The target, a DUF1871 family protein from Bacillaceae, has the sequence MEKGAIYTHFPQGCVLIAYKEEINMERSANNVVTKHVNNWDPELLLEMGAPDDEYEFEIERITKEISRCQDEIEVAEVIKDIFDDSFGRDFPLEECLEIAKKIWVNLHN
The starting binder, a nanobody of 126 residues, has the sequence QVQLQESGGGLVMTGGSLRLSCAVSGRIKRQFSMAWFRQAPGKEREFVSGMSASGDETYSADSVKDRFTISRDKTKNTVYLQMNSLKPEDTAVYYCAASLFRDAYFVSNEALLAYWGQGTQVTVSS

The predicted pose of the binder on its target:
């Protein structure tokens, strides 16, 4: 039986739905937060060999709060609150602000 | 800021059982992977058993894997080591430790453990 006789034809609407799912605002926000938190890697966990979902707990909490933020300063405060809480130390607000600026720009361009 | 406190050590006869507890305290919400280590007199500290932050993955050293079981009670923030069929060579100070990692793969590497308890003595007599 030839495999070429099986042709899966996706309707135009299904393609558009899959495309829109990929740009879903919440998933997009999670992807942006993930990128910048992992690049930041403030506990050097990824550098030491942890898989790239190591900060998933913090990323999920940040993503849930970020839709309520009015500016990059509020984003920085959310990042700081969550990381202080997760690791039991004081993360400098200025450092959190550098990450927050990148996230804010990517979410609002 | 995380504090670990072991309890449950003591003197036990060969073939007996003990359950060690490790109370985790501190103002942190992140769960860490956890391990038990032990150090016998004159020997280097060695890995005994470890567990992922979720508790779903565990590892034990070959010398204890059929006799010791690590577990946690998520409601009490407590990690346990159930030790059965104890032997004189199990005599050691037992330490609870935590890494900043969530995965249990890293807990056997002593250098990657961020928090340590004070230790509890287990003595197994003939």
């Amino acid at each position: 039986m030839e495999k070429g006789a099986i042709y899966t034809h996706f309707p135009q609407g299904c393609v558009l739905i899959a495309y829109k799912e990929e740009i879903n605002m919440e998933r997009s926000a999670n992807n942006v937060v993930t990128k910048h938190v992992n690049n930041w890697d403030p506990e050097l966990l990824l550098e030491m060999g942890a898989p790239d979902d190591e900060y998933e707990f913090e990323i999920e909490r940040i993503t849930k709060e970020i839709s309520r933020c009015q500016d990059e300063i509020e984003v920085a405060e959310v990042i700081k609150d969550i990381f202080d809480d997760s690791f039991g130390r004081d993360f400098p607000l200025e450092e959190c602000l550098e990450i927050a600026k990148k996230i804010w720009v990517n979410l609002h361009n | 800021q995380v504090q670990l406190q072991e309890s449950g050590g003591g003197l036990v006869m060969t073939g007996g059982s003990l359950r060690l507890s490790c109370a985790v305290s501190g103002r942190i919400k992140r769960q860490f992977s956890m391990a038990w280590f032990r150090q016998a007199p004159g020997k280097e500290r060695e890995f005994v058993s470890g567990m992922s932050a979720s508790g779903d993955e565990t590892y034990s050293a070959d010398s204890v894997k059929d006799r010791f079981t690590i577990s946690r009670d998520k409601t009490k923030n407590t990690v346990y080591l159930q030790m059965n069929s104890l032997k004189p060579e199990d005599t050691a100070v037992y330490y609870c430790a935590a890494s900043l990692f969530r995965d249990a793969y890293f807990v056997s590497n002593e250098a990657l453990l961020a928090y340590w308890g004070q230790g509890t003595q287990v003595t197994v007599s003939s």

The site lay mostly on target helices, which supplied Leu45, Met48, Glu54, Tyr55, Phe57, Glu58, Arg61, Asp85, Ser86 and Phe87, with Glu43, Gly49, Ala50, Pro51 and Gly88 in adjoining loops. It thus joined greasy surface to several acidic residues and one nearby positive charge, Arg61. Two binder loops met it. From CDR1, Lys29 lay against Phe57 and Asp85, with Arg61 close by, and Arg30 formed salt bridges with Glu54 and Glu58. From CDR3, Phe101 covered Leu45, Met48 and Ala50, Arg102 met Glu54, and Phe106 rested on Gly49 and Ala50. Numbering runs sequentially along each chain and follows no antibody scheme. Structures and outcomes alike were computed, and no binding has been tested by experiment. Each step altered the best sequence so far, called the parent sequence.

The first step made the edit Ile28Val + Arg30Ser + Phe32Tyr. In the binder, Ile28 lightly touched the target's Asp85, Ser86, Phe87 and Gly88, Arg30 held Glu54 and Glu58 and lay against Phe57, Ser86 and Phe87, and Phe32 grazed Ser86. The edit came out far behind in the prediction, and the parent sequence stayed as it was. The model found no reliable placement for the variant. Serine carries no charge to pair with the two glutamates, a likely contributor, though the three changes were not separated.

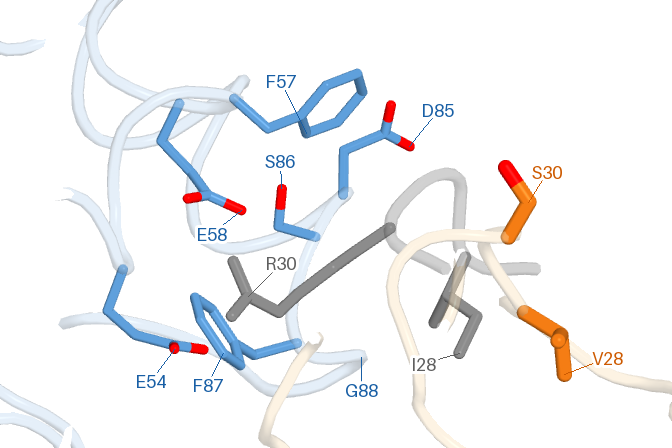
Close-up of Arg30Ser and Ile28Val, with the variant laid onto the earlier design's pose, the old side chains gray, the new ones orange and target residues Glu54, Phe57, Glu58, Asp85, Ser86, Phe87 and Gly88 blue. The close-ups each come from a single predicted structure, whose polar contacts are dashed; the description keeps to bonds found in a majority of the models.

The second step made the edit Arg27Lys + Leu100Thr + Phe106Trp. Arg27 had slight contact with the target's Asp85, Leu100 had slight contact with Glu43, Leu45, Glu54 and Phe87, and Phe106 sat on Gly49 and Ala50. The edit was computed to be strongly unfavorable, so it was not carried forward. Again no dependable pose emerged. Tryptophan is bulkier than phenylalanine and may have fitted poorly there, but the blame cannot be assigned within the trio.

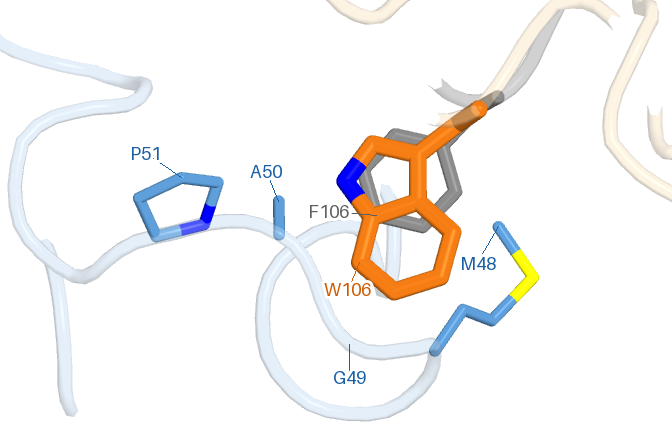
Close-up of Phe106Trp with target residues Met48, Gly49, Ala50 and Pro51.

The third step made the edit Ile28Thr + Arg102Pro + Phe106Ile. Ile28 and Phe106 had the contacts already described, while Arg102 lay against the target's Glu54 and hydrogen-bonded to it through its backbone. By the model, this variant was much less likely to bind, and the parent sequence was kept. Its placement could not be trusted. Proline removes a positive charge beside an acidic residue, which may have contributed alongside the other two changes.

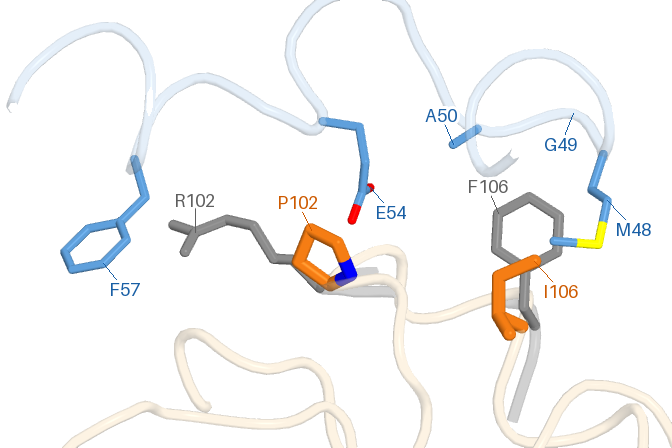
Close-up of Arg102Pro and Phe106Ile, with the variant laid onto the earlier design's pose, beside target residues Met48, Gly49, Ala50, Glu54 and Phe57.

The fourth step made the single edit Phe32Leu, at a CDR1 position whose ring only grazed the target's Ser86. The edit scored above the parent sequence and replaced it. Leu32 itself kept no lasting contact with the target. Instead, Ile28 now lay against Ser86 and Leu100 against Phe87. The benefit was therefore probably indirect, with the smaller side chain letting its neighbors settle differently.

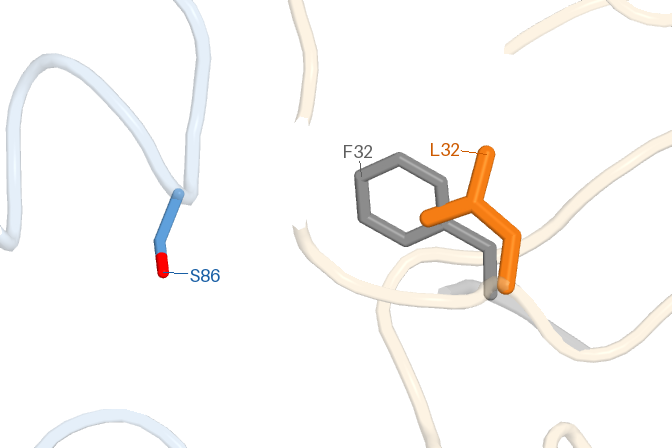
Close-up of Phe32Leu with target residue Ser86.

The fifth step made the edit Ile28Gly. In the new parent sequence, Ile28 rested on the target's Ser86 and Phe87. The edit was predicted to destabilize the complex and was dropped. Gly28 only brushed Asp85 and Ser86. Leu100 came away from Phe87, and Arg102 lost a hydrogen bond to the backbone of Asp53, while Phe101 gained contact with Glu54 and Asp103 with Pro51. Glycine has no side chain to cover Phe87, the likeliest reason for the loss.

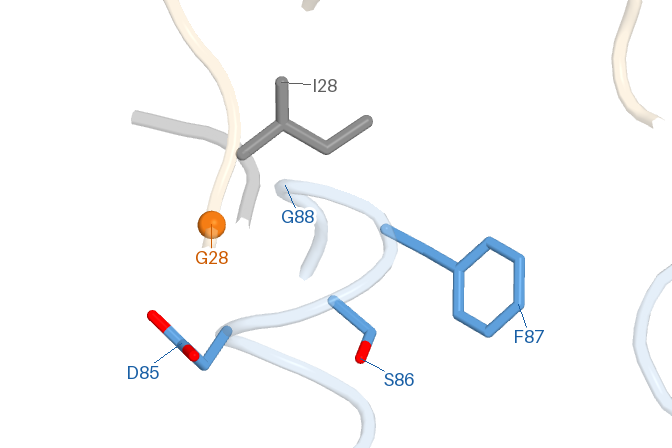
Close-up of Ile28Gly with target residues Asp85, Ser86, Phe87 and Gly88.

The sixth step made the edit Arg30Gly + Phe101Ser + Arg102Leu. Arg30 paired with the target's Glu54 and Glu58, Phe101 covered Leu45, Met48 and Ala50, and Arg102 formed salt bridges with Asp53 and Glu56 besides its contacts with Glu54. The prediction put this variant far behind, leaving the parent sequence unchanged. No pose could be relied on. Two positive charges had been removed from an acidic surface, which plausibly mattered, but the share of each edit is unknown.

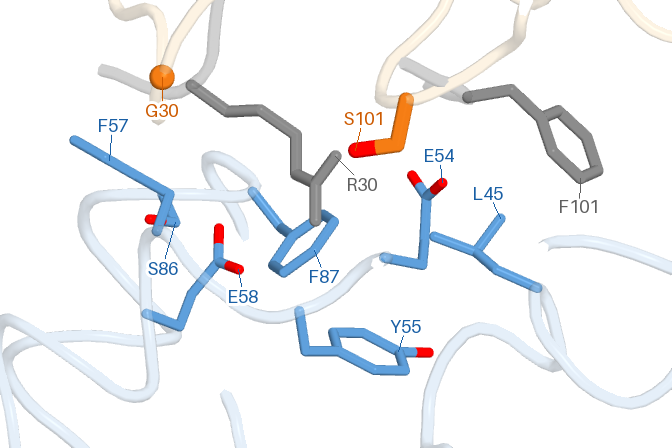
Close-up of Arg30Gly and Phe101Ser, with the variant laid onto the earlier design's pose, beside target residues Leu45, Glu54, Tyr55, Phe57, Glu58, Ser86 and Phe87.

The seventh step made the edit Arg102Leu + Leu112Glu + Tyr115Gln. Arg102 had the acidic partners just described, whereas Leu112 barely reached the target's Met48 and Tyr115 barely reached Phe87. This combination was predicted to destabilize the complex severely and was discarded, with no trustworthy placement. Leucine cannot form Arg102's salt bridges, a reasonable partial explanation that the other two changes leave unproven.

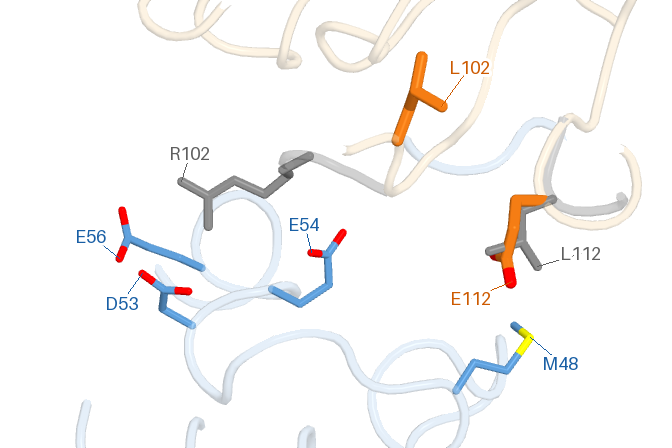
Close-up of Arg102Leu and Leu112Glu, with the variant laid onto the earlier design's pose, beside target residues Met48, Asp53, Glu54 and Glu56.

The eighth step made the edit Phe101Pro, where the phenylalanine covered the target's Leu45, Met48 and Ala50. The variant scored below the parent sequence, which was retained. Pro101 still lay on Leu45 and Met48 but no longer on Ala50. In CDR1, Ile28 left Ser86 and Lys29 left Phe57, although Lys29 gained a backbone-to-backbone hydrogen bond with Ser86. Proline offers less greasy surface than phenylalanine, which probably weakened the contact.

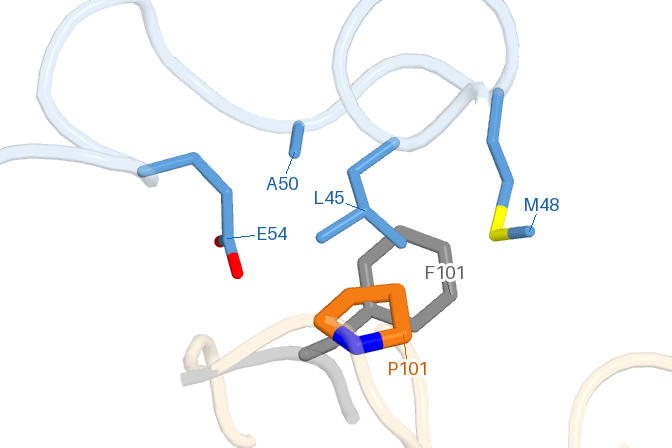
Close-up of Phe101Pro with target residues Leu45, Met48, Ala50 and Glu54.

The ninth step made the edit Ile28Gly + Lys29Arg + Leu112Met. Ile28 lay on the target's Ser86 and Phe87, Lys29 touched Phe57 and Asp85 and shared a backbone-to-backbone hydrogen bond with Asp85, and Leu112 grazed Met48. The edit was computed to be unfavorable and was not kept. Arg29 formed a salt bridge with Asp85 but lost Phe57 and remained near the like-charged Arg61. Gly28 made only slight contacts, and Met112 did no more than Leu112 had. Elsewhere, Leu100 exchanged Phe87 for Met48, Phe101 gained Glu54, Phe106 left Ala50, and Arg102 lost its bond to the Asp53 backbone. The loss of Ile28's greasy side chain may have outweighed the new salt bridge.

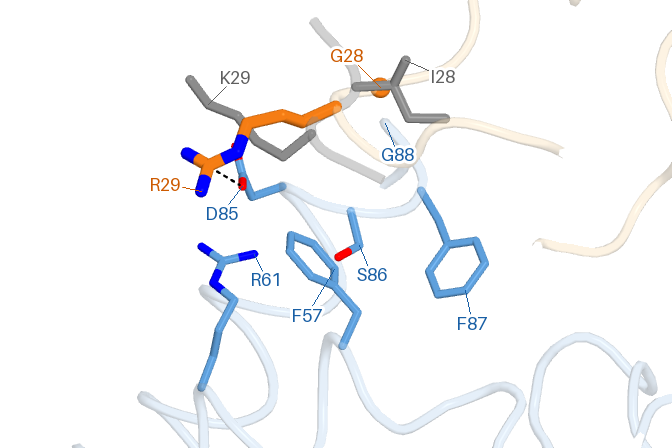
Close-up of Lys29Arg and Ile28Gly with target residues Phe57, Arg61, Asp85, Ser86, Phe87 and Gly88.

The tenth step made the edit Lys29Thr + Phe101Ser + Val107Ala. Lys29 and Phe101 had the contacts given above, and Val107 had no steady contact with the target. The variant came out ahead in the prediction, and all three changes entered the parent sequence. Thr29 kept the backbone pairing with Asp85 and added side-chain hydrogen bonds to that residue. Ser101 gave up the greasy patch for a hydrogen bond to Glu54, and Ala107 remained without contact. Asp103 gained Pro51 and Phe106 gained Met48, while Ile28 left Ser86, Leu100 left Phe87 and Arg102 no longer lay against Glu54. Threonine also removes a positive charge near Arg61, a plausible benefit, though the edits were not tested apart.

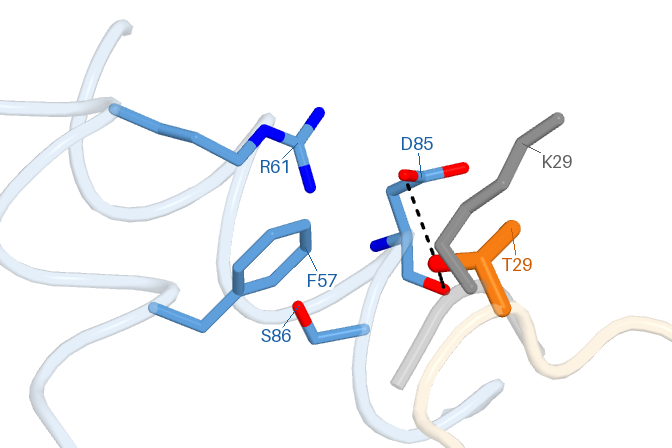
Close-up of Lys29Thr with target residues Phe57, Arg61, Asp85 and Ser86.

The eleventh step made the edit Ile28Gly in this new setting, where Ile28 rested on the target's Phe87. By the model, the variant was less likely to bind, so Ile28 stayed. Gly28 merely skimmed Asp85, Ser86, Phe87 and Gly88, while Thr29 gained a backbone-to-backbone hydrogen bond with Ser86. That bond apparently did not make up for the greasy contact lost.

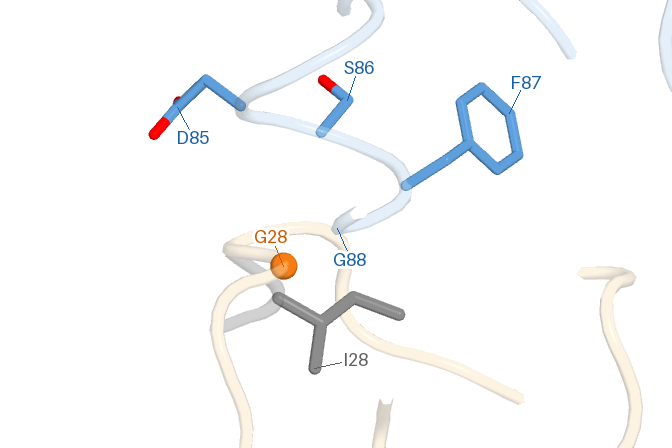
Close-up of Ile28Gly with target residues Asp85, Ser86, Phe87 and Gly88.

The twelfth step made the edit Leu100Lys + Asp103Ser + Tyr105Asn. Leu100 had only slight contact with the target's Glu43, Leu45, Glu54 and Phe87, Asp103 lay against Pro51, and Tyr105 had no steady contact. The edit was predicted to stabilize the complex, and the trio was carried forward. Lys100 formed a salt bridge with Glu43, Ser103 kept Pro51, and Asn105 lightly touched Gly49. Arg102 gained Phe57 but lost its salt bridge with Glu56. The new pairing of opposite charges at Glu43 is one likely source of the gain, not an isolated one.

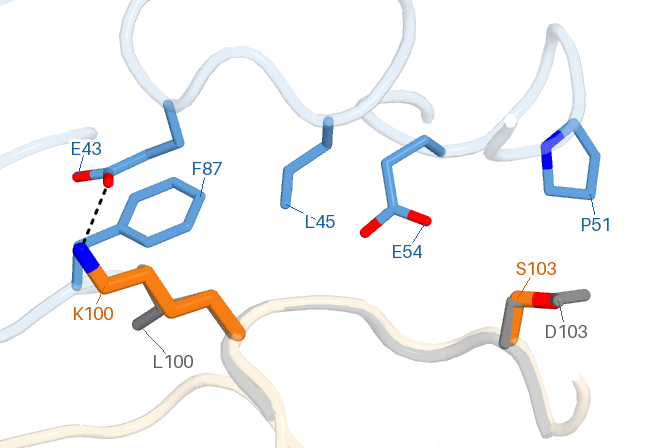
Close-up of Leu100Lys and Asp103Ser with target residues Glu43, Leu45, Pro51, Glu54 and Phe87.

The thirteenth step made the edit Ile28Gly once more, with Ile28 still on the target's Phe87. This time the variant scored level with the parent sequence, which was left unaltered. Gly28 had only faint contacts, and Lys100 lost its salt bridge with Glu43. Against that, Arg27 reached Gly88, Thr29 gained a backbone-to-backbone hydrogen bond with Ser86, and Arg102 regained its salt bridge with Glu56. These gains may have offset the losses.

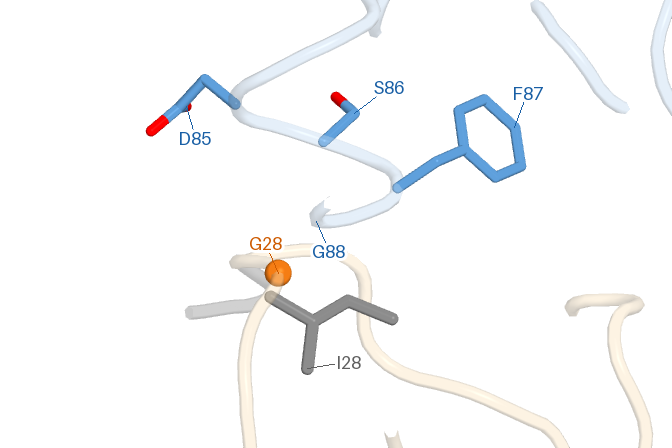
Close-up of Ile28Gly with target residues Asp85, Ser86, Phe87 and Gly88.

The fourteenth step made the edit Ile28Gly + Gln31Glu + Ala104Leu. Ile28 touched the target's Phe87, while Gln31 and Ala104 had no steady contact. The result was again on a par with the parent sequence, and nothing was carried forward. Glu31 and Leu104 also found no lasting partner, and Gly28 made only slight contacts. Thr29 gained the backbone pairing with Ser86 but no longer lay against Asp85, and Lys100 lost Glu43. With both added changes away from the interface, little effect from them would be expected.

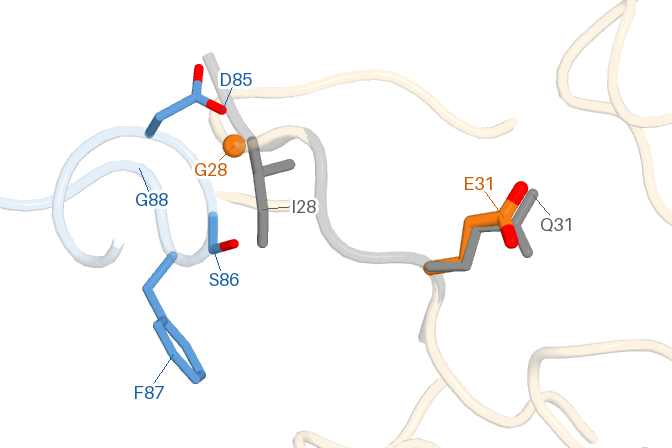
Close-up of Ile28Gly and Gln31Glu with target residues Asp85, Ser86, Phe87 and Gly88.

The fifteenth step made the edit Asn105Asp + Phe106Tyr + Ser108Tyr. Asn105 grazed the target's Gly49, Phe106 now covered Leu45, Met48 and Ala50, and Ser108 had no steady contact. The edit was computed to be highly unfavorable and was rejected, with no credible pose. Tyrosine brings a polar group to a greasy patch, which may have hurt, though either companion change could share the responsibility.

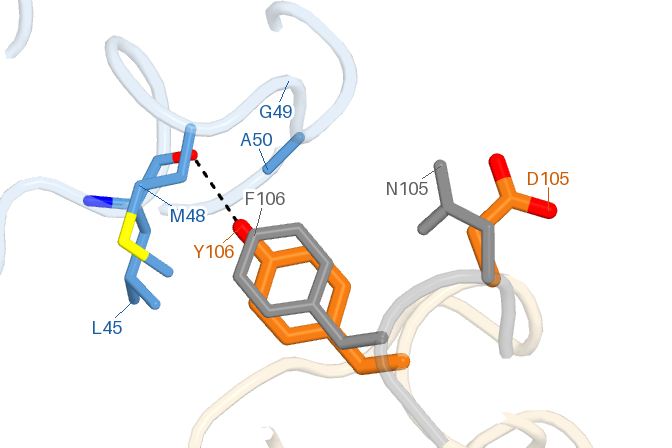
Close-up of Phe106Tyr and Asn105Asp with target residues Leu45, Met48, Gly49 and Ala50.

The sixteenth step made the edit Thr29Lys + Lys100Leu + Ser101Phe. Thr29 was hydrogen-bonded to the target's Asp85, Lys100 was paired with Glu43, and Ser101 was hydrogen-bonded to Glu54. The variant fell far below the parent sequence, which stood. No convincing placement was found. The edit gave up polar partners at all three positions, a likely handicap. Yet the same three residues had occurred together in an earlier parent sequence, so the contacts alone do not explain so large a drop.

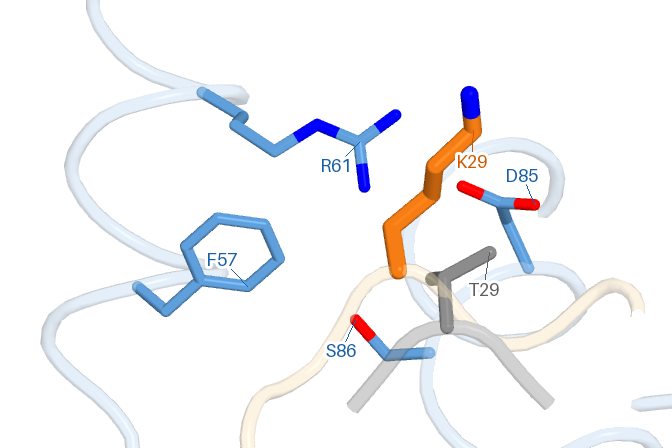
Close-up of Thr29Lys with target residues Phe57, Arg61, Asp85 and Ser86.

The seventeenth step made the edit Ile28Thr + Ser101Phe + Ser103Asp. Ile28 lay on the target's Phe87, Ser101 was hydrogen-bonded to Glu54, and Ser103 lay against Pro51. By the model, the variant was much less likely to bind, and it was set aside without a usable pose. Phenylalanine cannot replace the serine side chain's hydrogen bond, which may be part of the reason, but no single change can be held responsible.

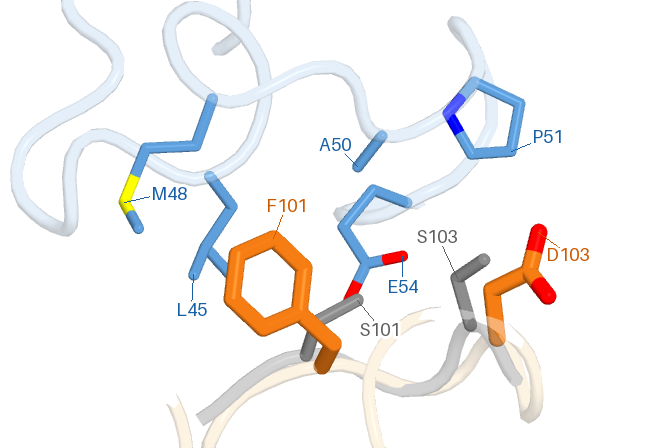
Close-up of Ser101Phe and Ser103Asp with target residues Leu45, Met48, Ala50, Pro51 and Glu54.

The eighteenth step made the edit Ile28Thr + Thr29Lys + Ser103Asp, at positions touching the target's Phe87, Asp85 and Pro51 respectively. It was predicted to destabilize the complex strongly, and the parent sequence was kept. Here a pose was obtained. Thr28 moved to Ser86, hydrogen-bonding to its backbone, and Asp103 kept Pro51, but Lys29 only brushed Phe57. Arg30 exchanged its Ser86 contacts for Phe57, while Arg102 left Phe57 for Glu54 and the Asp53 backbone. The loss of Thr29's hydrogen bonds to Asp85 is the plainest candidate cause.

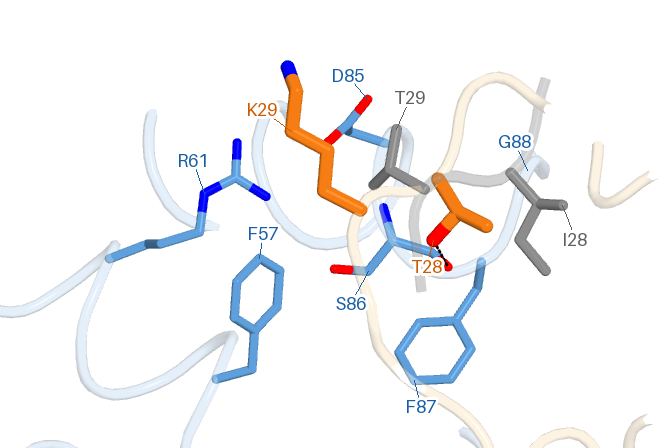
Close-up of Ile28Thr and Thr29Lys with target residues Phe57, Arg61, Asp85, Ser86, Phe87 and Gly88.

The nineteenth step made the edit Thr29Ile + Arg30Pro + Ser103His. Thr29 was bonded to the target's Asp85, Arg30 to Glu54, Glu58 and Ser86, and Ser103 lay against Pro51. The edit came out far behind in the prediction and was not adopted. The binder shifted on the target. Ile29 had no steady contact and Pro30 only faint ones, while His103 kept Pro51 and added a hydrogen bond to Asp53. Ile28 left Phe87, and Phe106 left Met48. Neither isoleucine nor proline can replace the polar and charged contacts lost in CDR1, which probably outweighed the histidine's gain.

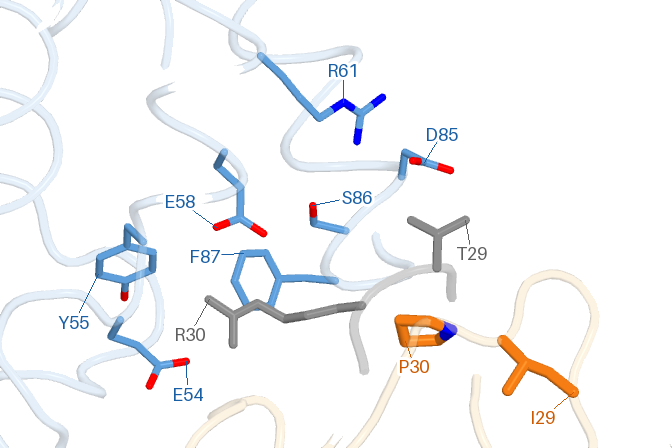
Close-up of Arg30Pro and Thr29Ile with target residues Glu54, Tyr55, Glu58, Arg61, Asp85, Ser86 and Phe87.

The best design was therefore the parent sequence left by the twelfth step, which carried Lys29Thr, Phe32Leu, Leu100Lys, Phe101Ser, Asp103Ser, Tyr105Asn and Val107Ala. It scored far above the starting design, with moderate confidence in its modelled interface. Its sequence is QVQLQESGGGLVMTGGSLRLSCAVSGRITRQLSMAWFRQAPGKEREFVSGMSASGDETYSADSVKDRFTISRDKTKNTVYLQMNSLKPEDTAVYYCAASKSRSANFASNEALLAYWGQGTQVTVSS

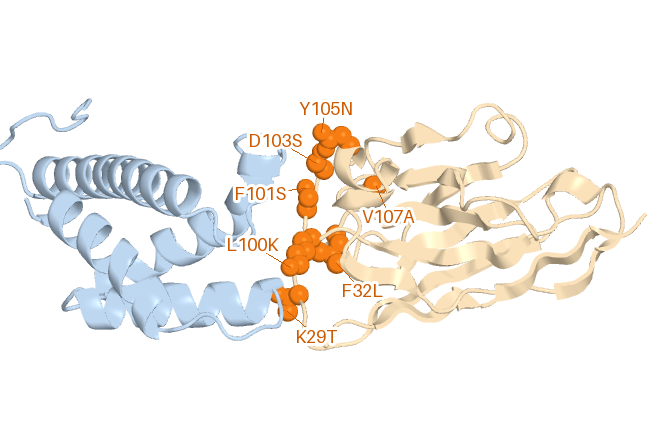
The whole final complex, with the target pale blue, the binder pale orange and the side chains that differ from the start shown as orange spheres.

The predictions favor a binder that answers the target's acidic residues with positive or hydrogen-bonding side chains and keeps a greasy residue on its hydrophobic patch. Arg30 is the clearest anchor, since it paired with Glu54 and Glu58 in the final design, and serine, glycine and proline there all accompanied large predicted losses, though always with other edits. Arg102 is best kept for similar reasons, with the same reservation about proline and leucine.

At position 29, a small polar residue that can bond to Asp85 is favored. Threonine arrived with a gain, and lysine, arginine and isoleucine all appeared in losing combinations. At position 101, serine bonded to Glu54 in the best design, but it also occurred in a poor combination, so its value depends on its surroundings. Proline there was unfavorable on its own. Lysine at 100 suits Glu43, although that salt bridge could be lost without a predicted penalty. Serine at 103 fits beside Pro51.

Phe106 should stay over Leu45, Met48 and Ala50, as tryptophan, isoleucine and tyrosine all came with large losses, none tested alone. A greasy side chain at 28 helps cover Phe87, but glycine there ranged from unfavorable to neutral as the rest of the binder changed. Leucine at 32 was favorable on its own without touching the target. Above all, the predictions advise against stripping charge from Arg30 or Arg102, and against giving up Thr29's bonds to Asp85.